# Designing a minibinder for the strand edge of a pyrophosphokinase

The target is 2-amino-4-hydroxy-6-hydroxymethyldihydropteridine pyrophosphokinase from Planctomycetota: MPRTLVSLGSNLGDAATVFDAAIEKLRRLARGGLLQVSRRHRTEPIGGPPGQAAFLNAVVGFETTLPPDRLLAALQGVEAAHDRQRPERWAARTLDLDLLLYGDEVIDQPGLRVPHPRMTFRPFVLGPAVEIAADWPHPETGQTLGELWERLRSGDDGLLLLGDDNGVVRRWVGEIRSSVTINDASAKAPRLTIDAQPTSAQPGPGDTPPSGPRLALSDCAPEHWRDEVLAALDCVWPTGPR

The starting minibinder has 73 residues: GYEPVKDPEQKRRMRRALRRFLRRQFGFDDEEFEEYMKGMVLFRNPDTGDFMAFNTDAGISFYLAKDFDDSED

The two are predicted to dock like this:
């Protein structure tokens, strides 16, 4: 029976009530009616002015009989039901549910990507996840979530770039985050790899994806690449005033 | 809200479900399970009938629906 991991995120304000309601709905998706929930972590917004609302984050683990596409649709339904219950419509988003892992499956379909493409470099996801799933292998890297968490925290400082042949990502890093060191190919255990190689289901001949936290730009729409790079850098090397 | 479970039968039901879950998901043997349960406190919400277990050492919660499956494998 496959176990799944789901991340929960919410703006503070009413976040404890939001999490309680979400957990109640998620329990209905769990075989046997049992959920495991990490601690609830307060996280500061990455970047931006002081005084922004912080987030509450947690990770939930449960067994499910739903196939991955049905599970994702159910998670989206929980988010939608929460949005309908809010009294004001353009207020800050108050509940995010992300499908992180589904057993050992790797799925890449329109609208359904498992493992979640951003989970390996987000401390507000990995931190709670390792509390309940540290020994769970991430199926694309072959490392456990605990090993990924350790690499994110304690790996070689600096960014490894793959496939940035025209230097575009290097230029963006230099313009936006000049304090981030870009390591050469000899880096053994980078804290973050940005992989700018072309869209492909398989690595090219002779290429092996590096282990560790990784942003693959092929998982992102090209018009969003710059923002995705910046967000990943902010996860690993935050610049906030705190 | 959640109140301590006093009913021994409910405690046994919750322990069975937790044992099965921890064995299946983490490979706990009986010794590991009993050690983990030393830090566990068990609660029931009388308004909803739902249950919750909290491991005070780990800070980890388990939520169990009022009709949760406590069958043995």
């Amino acid at each position: 029976m496959p176990r799944t991991l789901v991340s929960l995120g919410s703006n503070l304000g009413d976040a404890a009530t939001v999490f309680d309601a979400a957990i109640e709905k998620l329990r209905r998706l769990a075989r046997g009616g049992l959920l495991q929930v990490s601690r609830r972590h307060r996280t500061e917004p990455i970047g931006g002015p002081p005084g922004q609302a912080a987030f509450l984050n947690a990770v939930v683990g449960f067994e499910t009989t739903l196939p991955p596409d049905r599970l994702l649709a159910a998670l989206q339904g929980v988010e939608a039901a929460h949005d309908r219950q809010r009294p004001e419509r353009w207020a800050a988003r108050t509940l995010d549910l992300d499908l992180l892992l589904y057993g050992d499956e790797v799925i890449d379909q329109p609208g359904l990507r498992v493992p979640h493409p951003r989970m390996t470099f987000r401390p507000f996801v990995l931190g709670p996840a390792v509390e309940i799933a540290a020994d769970w292998p991430h199926p694309e890297t072959g490392q456990t979530l605990g090993e990924l968490w350790e690499r994110l925290r304690s790996g070689d400082d600096g960014l490894l770039l793959l496939g940035d042949d025209n230097g575009v990502v290097r230029r963006w890093v230099g313009e936006i985050r000049s304090s981030v060191t870009i390591n050469d190919a000899s880096a053994k255990a980078p804290r973050l790899t940005i992989d700018a190689q072309p869209t492909s289901a398989q690595p090219g001949p002779g290429d092996t994806p590096p282990s560790g936290p990784r942003l693959a730009l092929s998982d992102c729409a090209p018009e969003h690449w710059r923002d995705e790079v910046l967000a990943a850098l902010d996860c690993v090397w935050p610049t906030g005033p705190r | 809200g959640y109140e301590p479970v006093k009913d021994p039968e409910q405690k046994r039901r919750m322990r069975r479900a937790l044992r099965r879950f921890l064995r299946r998901q983490f490979g706990f043997d009986d010794e590991e399970f009993e050690e983990y349960m030393k830090g566990m406190v068990l609660f029931r919400n009388p308004d909803t009938g739902d249950f919750m277990a909290f491991n005070t050492d780990a800070g980890i919660s388990f939520y169990l629906a009022k009709d949760f499956d406590d069958s043995e494998d």

The binder's third strand pairs with the target strand running from Leu34 to Val37. Its first helix lies against target Arg3, Glu63 and Ile132, and its second strand reaches target Arg27. All structures and outcomes here are computed, with nothing measured. Each candidate is compared with the incumbent, the best design so far.

## The paired strand and its surroundings

Candidate 1, tyrosine 2 to threonine plus phenylalanine 62 to leucine, makes predicted binding much worse. Binder Tyr2 has no steady contact, while binder Phe62 rests on target Gln36. Losing that flat ring may matter, but the mutant has no reliable pose to inspect.

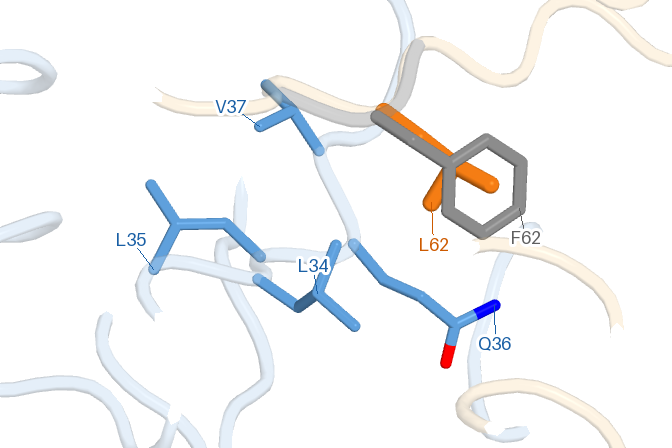
Phenylalanine 62 to leucine beside target Leu34 to Val37, with the old side chain gray, the new one orange and the target blue. Only one of the repeated predictions is pictured each time, with dashes for its possible hydrogen bonds; the discussion ignores those that don't recur across predictions.

Candidate 2 combines phenylalanine 21 to tyrosine, alanine 58 to tryptophan and aspartate 69 to histidine, which badly hurts modelled binding. The original residues touch target Leu34 and Gln36, Arg39, and Gly32, respectively. All three replacements are larger, so crowding is possible, though no clear docking emerges.

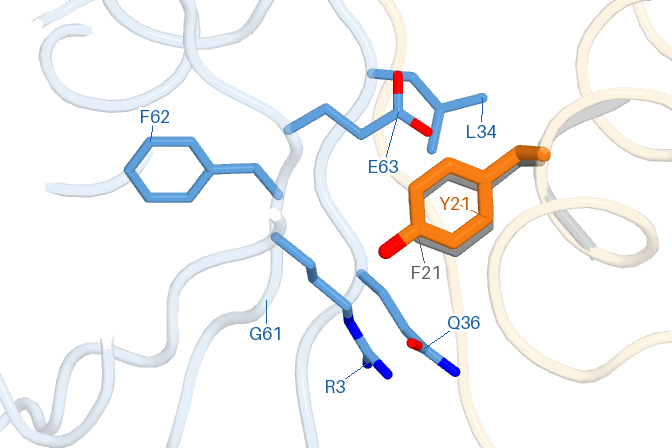
Phenylalanine 21 to tyrosine, overlaid on the earlier pose, near target Leu34, Gln36 and Gly61.

With glutamine 25 to aspartate and aspartate 50 to tryptophan, candidate 3 is expected to form the complex far less readily. The model cannot place it with confidence. An acid replaces the binder's hydrogen-bond partner for target Glu63, inviting repulsion, and tryptophan cannot keep the salt bridge to target Arg27.

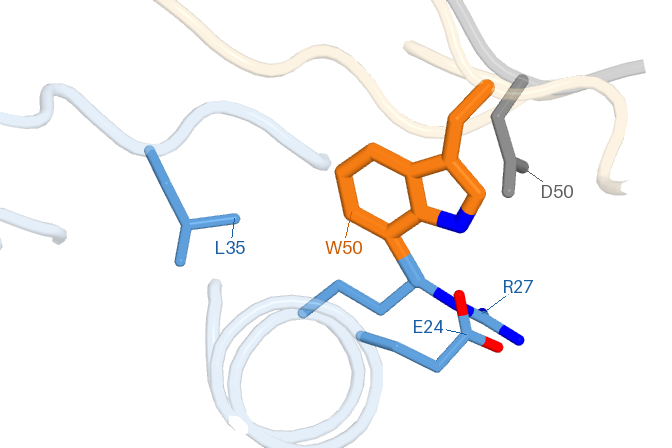
Aspartate 50 to tryptophan beside target Glu24, Arg27 and Leu35.

In silico, candidate 4 (aspartate 50 to tryptophan, isoleucine 60 to leucine, tyrosine 63 to tryptophan) looks like a major downgrade. Its pose is uncertain. Besides removing that salt bridge, it reshapes binder Ile60, nestled among target Gln36, Ser38, Glu131 and Ile132, and enlarges binder Tyr63, which covers target Ile23 and Val37.

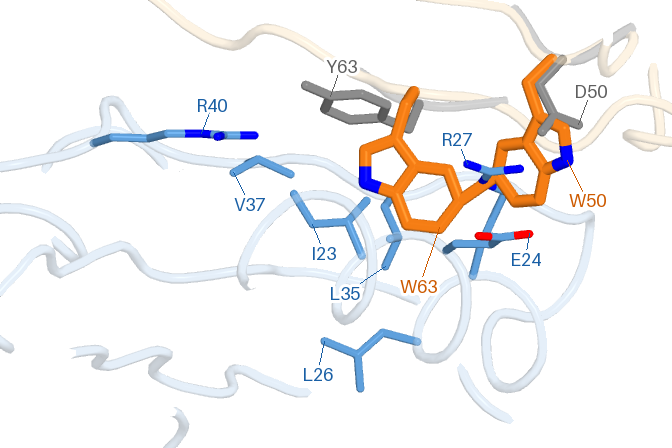
Tyrosine 63 and aspartate 50 to tryptophan, overlaid on the earlier pose, near target Ile23, Arg27 and Val37.

## The helix face and neighboring strands

Phenylalanine 21 to tryptophan, phenylalanine 26 to glutamate and tyrosine 63 to isoleucine make candidate 5 a far weaker predicted binder. No dependable complex results. Three packing rings change together, including binder Phe26 against target Arg3, Gln36 and Ile132, so blame cannot be divided.

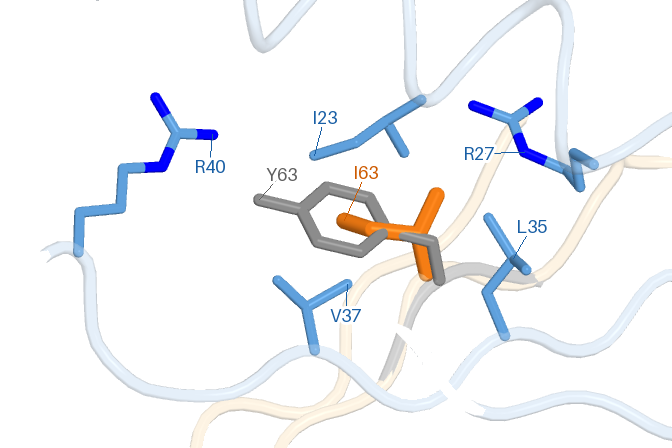
Tyrosine 63 to isoleucine, overlaid on the earlier pose, near target Ile23 and Val37.

Candidate 6 brings phenylalanine 26 to asparagine, aspartate 50 to asparagine and alanine 65 to aspartate, which help computed binding. Binder Asn26 trades ring packing for hydrogen bonds to target Gln36 and the Ile132 backbone. Binder Asn50 gives up the salt bridge but stays against target Arg27 and hydrogen-bonds to Glu24. Binder Asp65 keeps its backbone bond to target Gly33 and adds packing there. Amides, which both donate and accept hydrogen bonds, may suit these polar surroundings. All three mutations enter the incumbent.

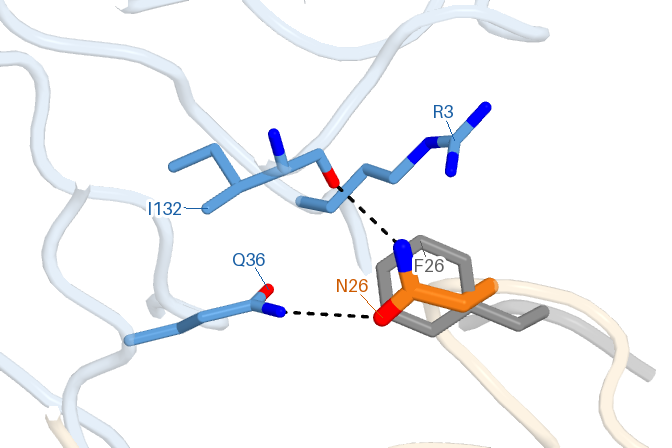
Phenylalanine 26 to asparagine beside target Arg3, Gln36 and Ile132.

Given leucine 18 to isoleucine, phenylalanine 21 to alanine and glutamine 25 to lysine, candidate 7 is predicted to associate much less readily. Its placement is unresolved. Binder Leu18 only grazes target Leu34, so likelier causes are the ring missing from target Leu34 and Gln36, or a positive charge near target Arg3.

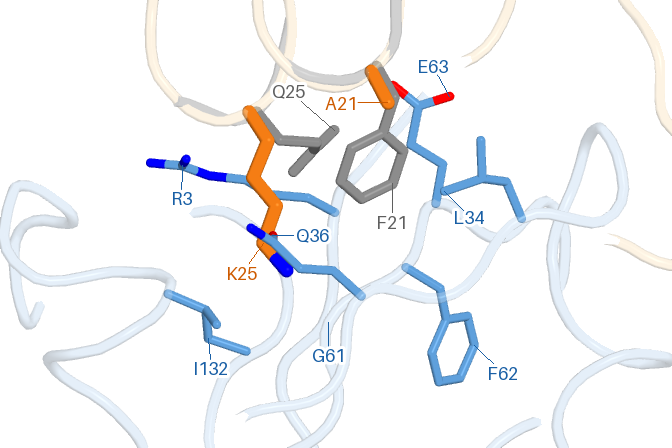
Phenylalanine 21 to alanine and glutamine 25 to lysine, overlaid on the earlier pose, near target Arg3, Leu34, Gln36 and Glu63.

Candidate 8, asparagine 26 to glutamate with phenylalanine 62 to tyrosine, looks like a downgrade in the model. Binder Tyr62 adds packing on target Leu34, but binder Glu26 loses asparagine's hydrogen bonds, and the backbone bond to target Gly33 also goes. A carboxylate cannot donate hydrogen bonds, which may explain the loss at 26.

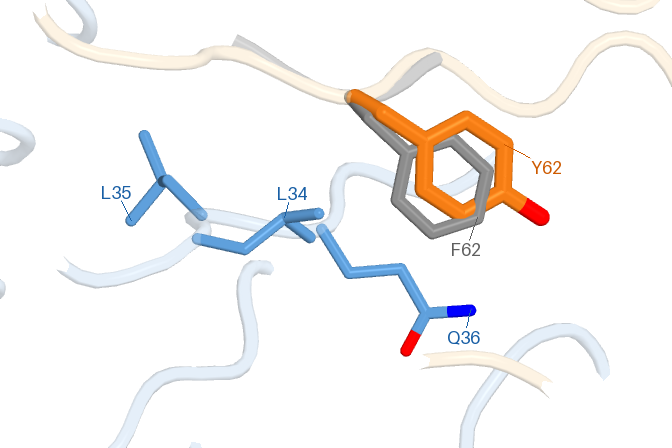
Phenylalanine 62 to tyrosine beside target Leu34, Leu35 and Gln36.

## Around target Ser38 and Ile132

In candidate 9, leucine 18 to isoleucine, phenylalanine 21 to proline and isoleucine 60 to methionine make predicted binding far worse, without a trustworthy pose. Proline removes a packing ring and could kink the helix, while methionine puts a flexible chain where binder Ile60 meets target Ser38 and Ile132.

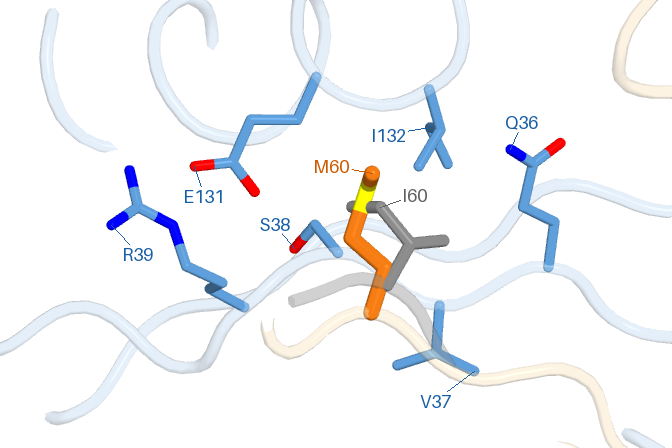
Isoleucine 60 to methionine near target Ser38, Glu131 and Ile132.

Candidate 10 pairs isoleucine 60 to asparagine with aspartate 69 to glutamate, which hurts modelled binding. Binder Glu69 keeps the contacts with target Gly32. Binder Asn60 gains a hydrogen bond to the target Glu131 backbone but stops packing on Ser38 and Ile132, suggesting that nonpolar bulk is worth more here.

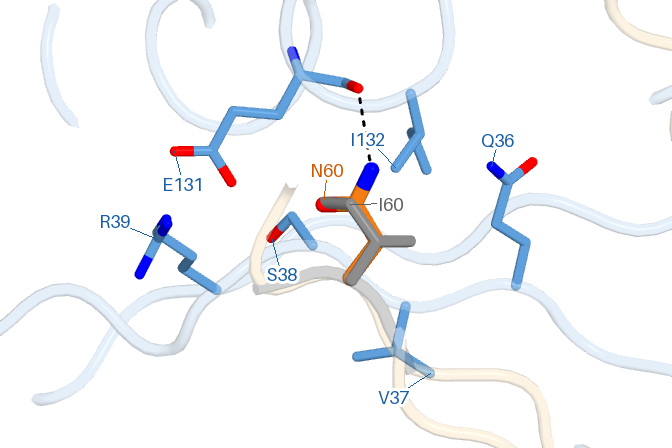
Asparagine replacing isoleucine 60, near target Ser38, Glu131 and Ile132.

After glycine 59 to tyrosine and phenylalanine 68 to histidine, candidate 11 is expected to form the complex far less readily. Binder Gly59 only brushes target Ser38 and Arg39, and binder Phe68 brushes Gly32 and Gly33. A ring may not fit at 59, but no convincing pose is available to check.

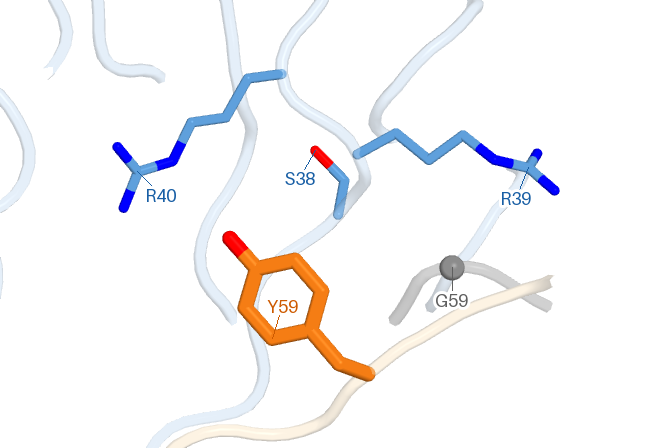
Glycine 59 to tyrosine, overlaid on the earlier pose, beside target Ser38, Arg39 and Arg40.

Computationally, candidate 12, asparagine 26 to threonine and isoleucine 60 to valine, looks like a large downgrade. Binder Thr26 loses the hydrogen bonds and merely skims target Asp135. Binder Val60 keeps target Ile132 but swaps Ser38 for Gln36. Either shortened side chain could be responsible.

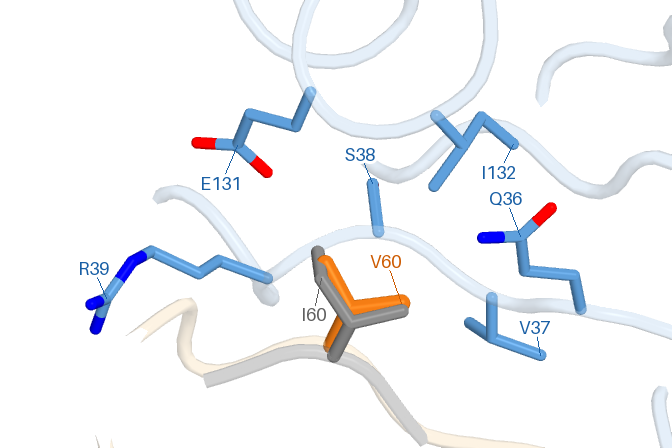
Isoleucine 60 to valine near target Gln36, Ser38 and Ile132.

## The helix end and the loops

Glutamine 25 to asparagine, alone, makes candidate 13 a much better predicted binder and the new incumbent. The residue's contacts with target Arg3 and Glu63 persist, while binder Phe21 gains packing on target Phe62 and binder Asp65 forms a salt bridge with target Arg27. Perhaps the shorter amide lets the binder settle closer.

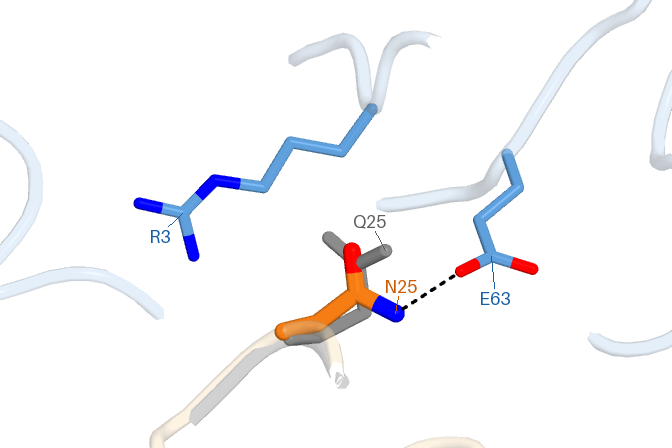
Glutamine 25 to asparagine beside target Arg3 and Glu63.

Candidate 14, phenylalanine 21 to tyrosine with arginine 24 to proline, neither helps nor hurts computed binding, so the incumbent stays. Binder Tyr21 keeps its packing, reaches target Glu63 and hydrogen-bonds to the Gly61 backbone. Binder Pro24 exchanges the salt bridge to target Glu63 for a backbone bond to Arg3, and binder Asn25 shifts toward target Trp136. Gains and losses may cancel.

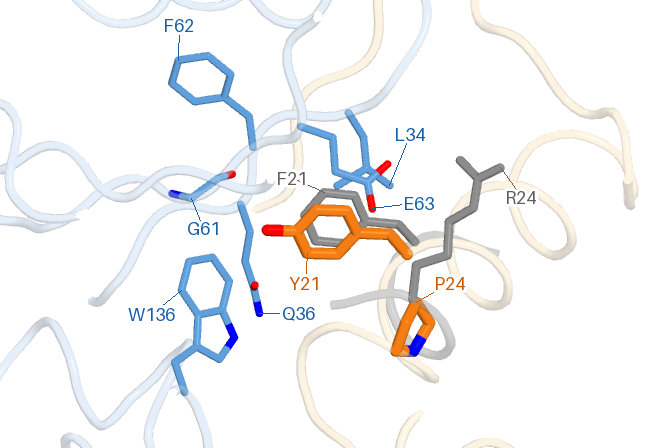
Phenylalanine 21 to tyrosine and arginine 24 to proline near target Gly61, Glu63 and Trp136.

With phenylalanine 28 to methionine and aspartate 65 to alanine, candidate 15 is predicted to form the complex more readily, and both are kept. Binder residue 28 has no steady contact either way. The restored Ala65 retains the packing and the bond to target Gly33 but loses the salt bridge to Arg27. The contacts don't explain the gain.

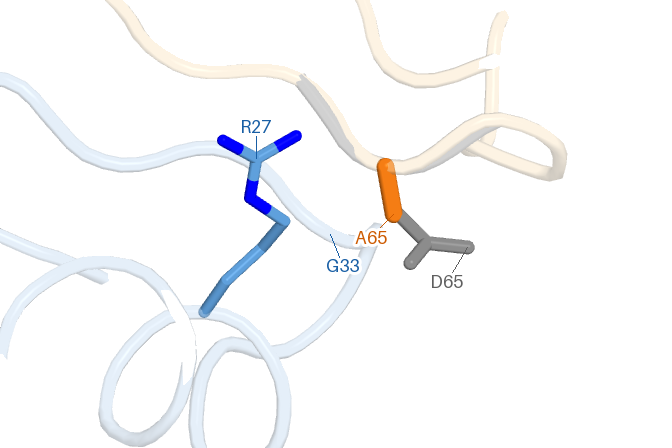
Aspartate 65 to alanine beside target Arg27 and Gly33.

Candidate 16, arginine 24 to proline by itself, looks like a wash in silico and is not adopted. The salt bridge to target Glu63 disappears, along with some packing by binder Asn25 and Asp69. That charge pair apparently contributes little.

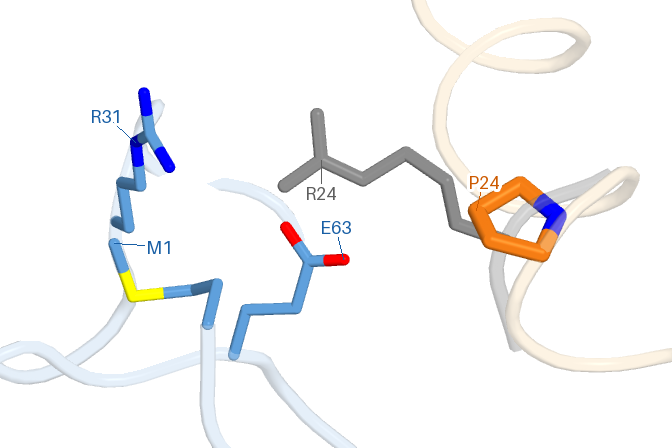
Arginine 24 to proline near target Met1, Arg31 and Glu63.

Valine 41 to lysine and alanine 58 to serine make candidate 17 a better predicted binder, and it takes over. Binder residue 41 has no steady contact before or after, and Ser58 loses alanine's backbone bond to target Arg39. Binder Asn25 gains packing and a backbone hydrogen bond with target Trp136, so the benefit may be indirect.

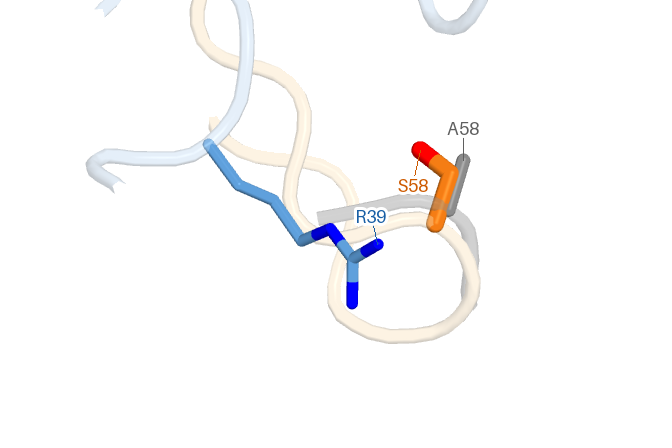
Alanine 58 to serine beside target Arg39.

## What the target wants

Candidate 17 is the overall best, with a confidently modelled interface and far better predicted binding than the start: GYEPVKDPEQKRRMRRALRRFLRRNNGMDDEEFEEYMKGMKLFRNPDTGNFMAFNTDSGISFYLAKDFDDSED

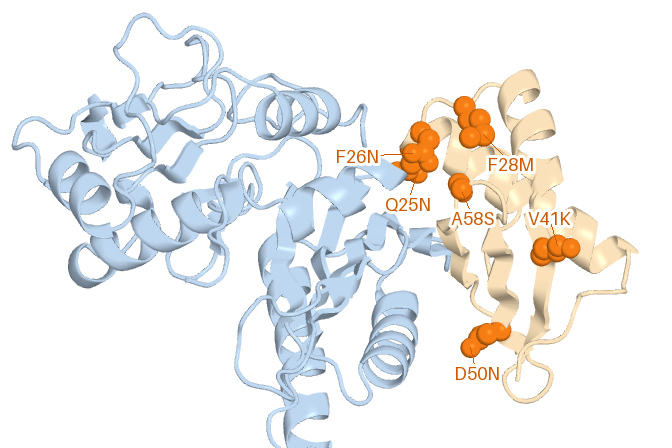
The final complex, target pale blue and binder pale orange, with side chains changed from the start as orange spheres.

The predictions favor a strand that pairs along the target's edge, with binder Ser61, Tyr63, Ala65 and Asp69 bonding through their backbones to target Val37, Leu35, Gly33 and Gly32. Around it, they favor binder Ile60 against target Ile132, an aromatic ring at binder 21 over target Leu34 and Gln36, and binder Phe62 and Tyr63 as packing rings.

At the polar margins they favor short, neutral amides: binder Asn25 by target Glu63 and Trp136, Asn26 by Gln36 and Ile132, and Asn50 by Glu24 and Arg27. Only Asn25 has its benefit isolated. Salt bridges from binder 24, 50 and 65 appear dispensable.

The models argue against charges at binder 25 or 26, removing the ring at 21, replacing Ile60, and tryptophan at 50. Each appears only alongside other mutations, so these cautions are tentative.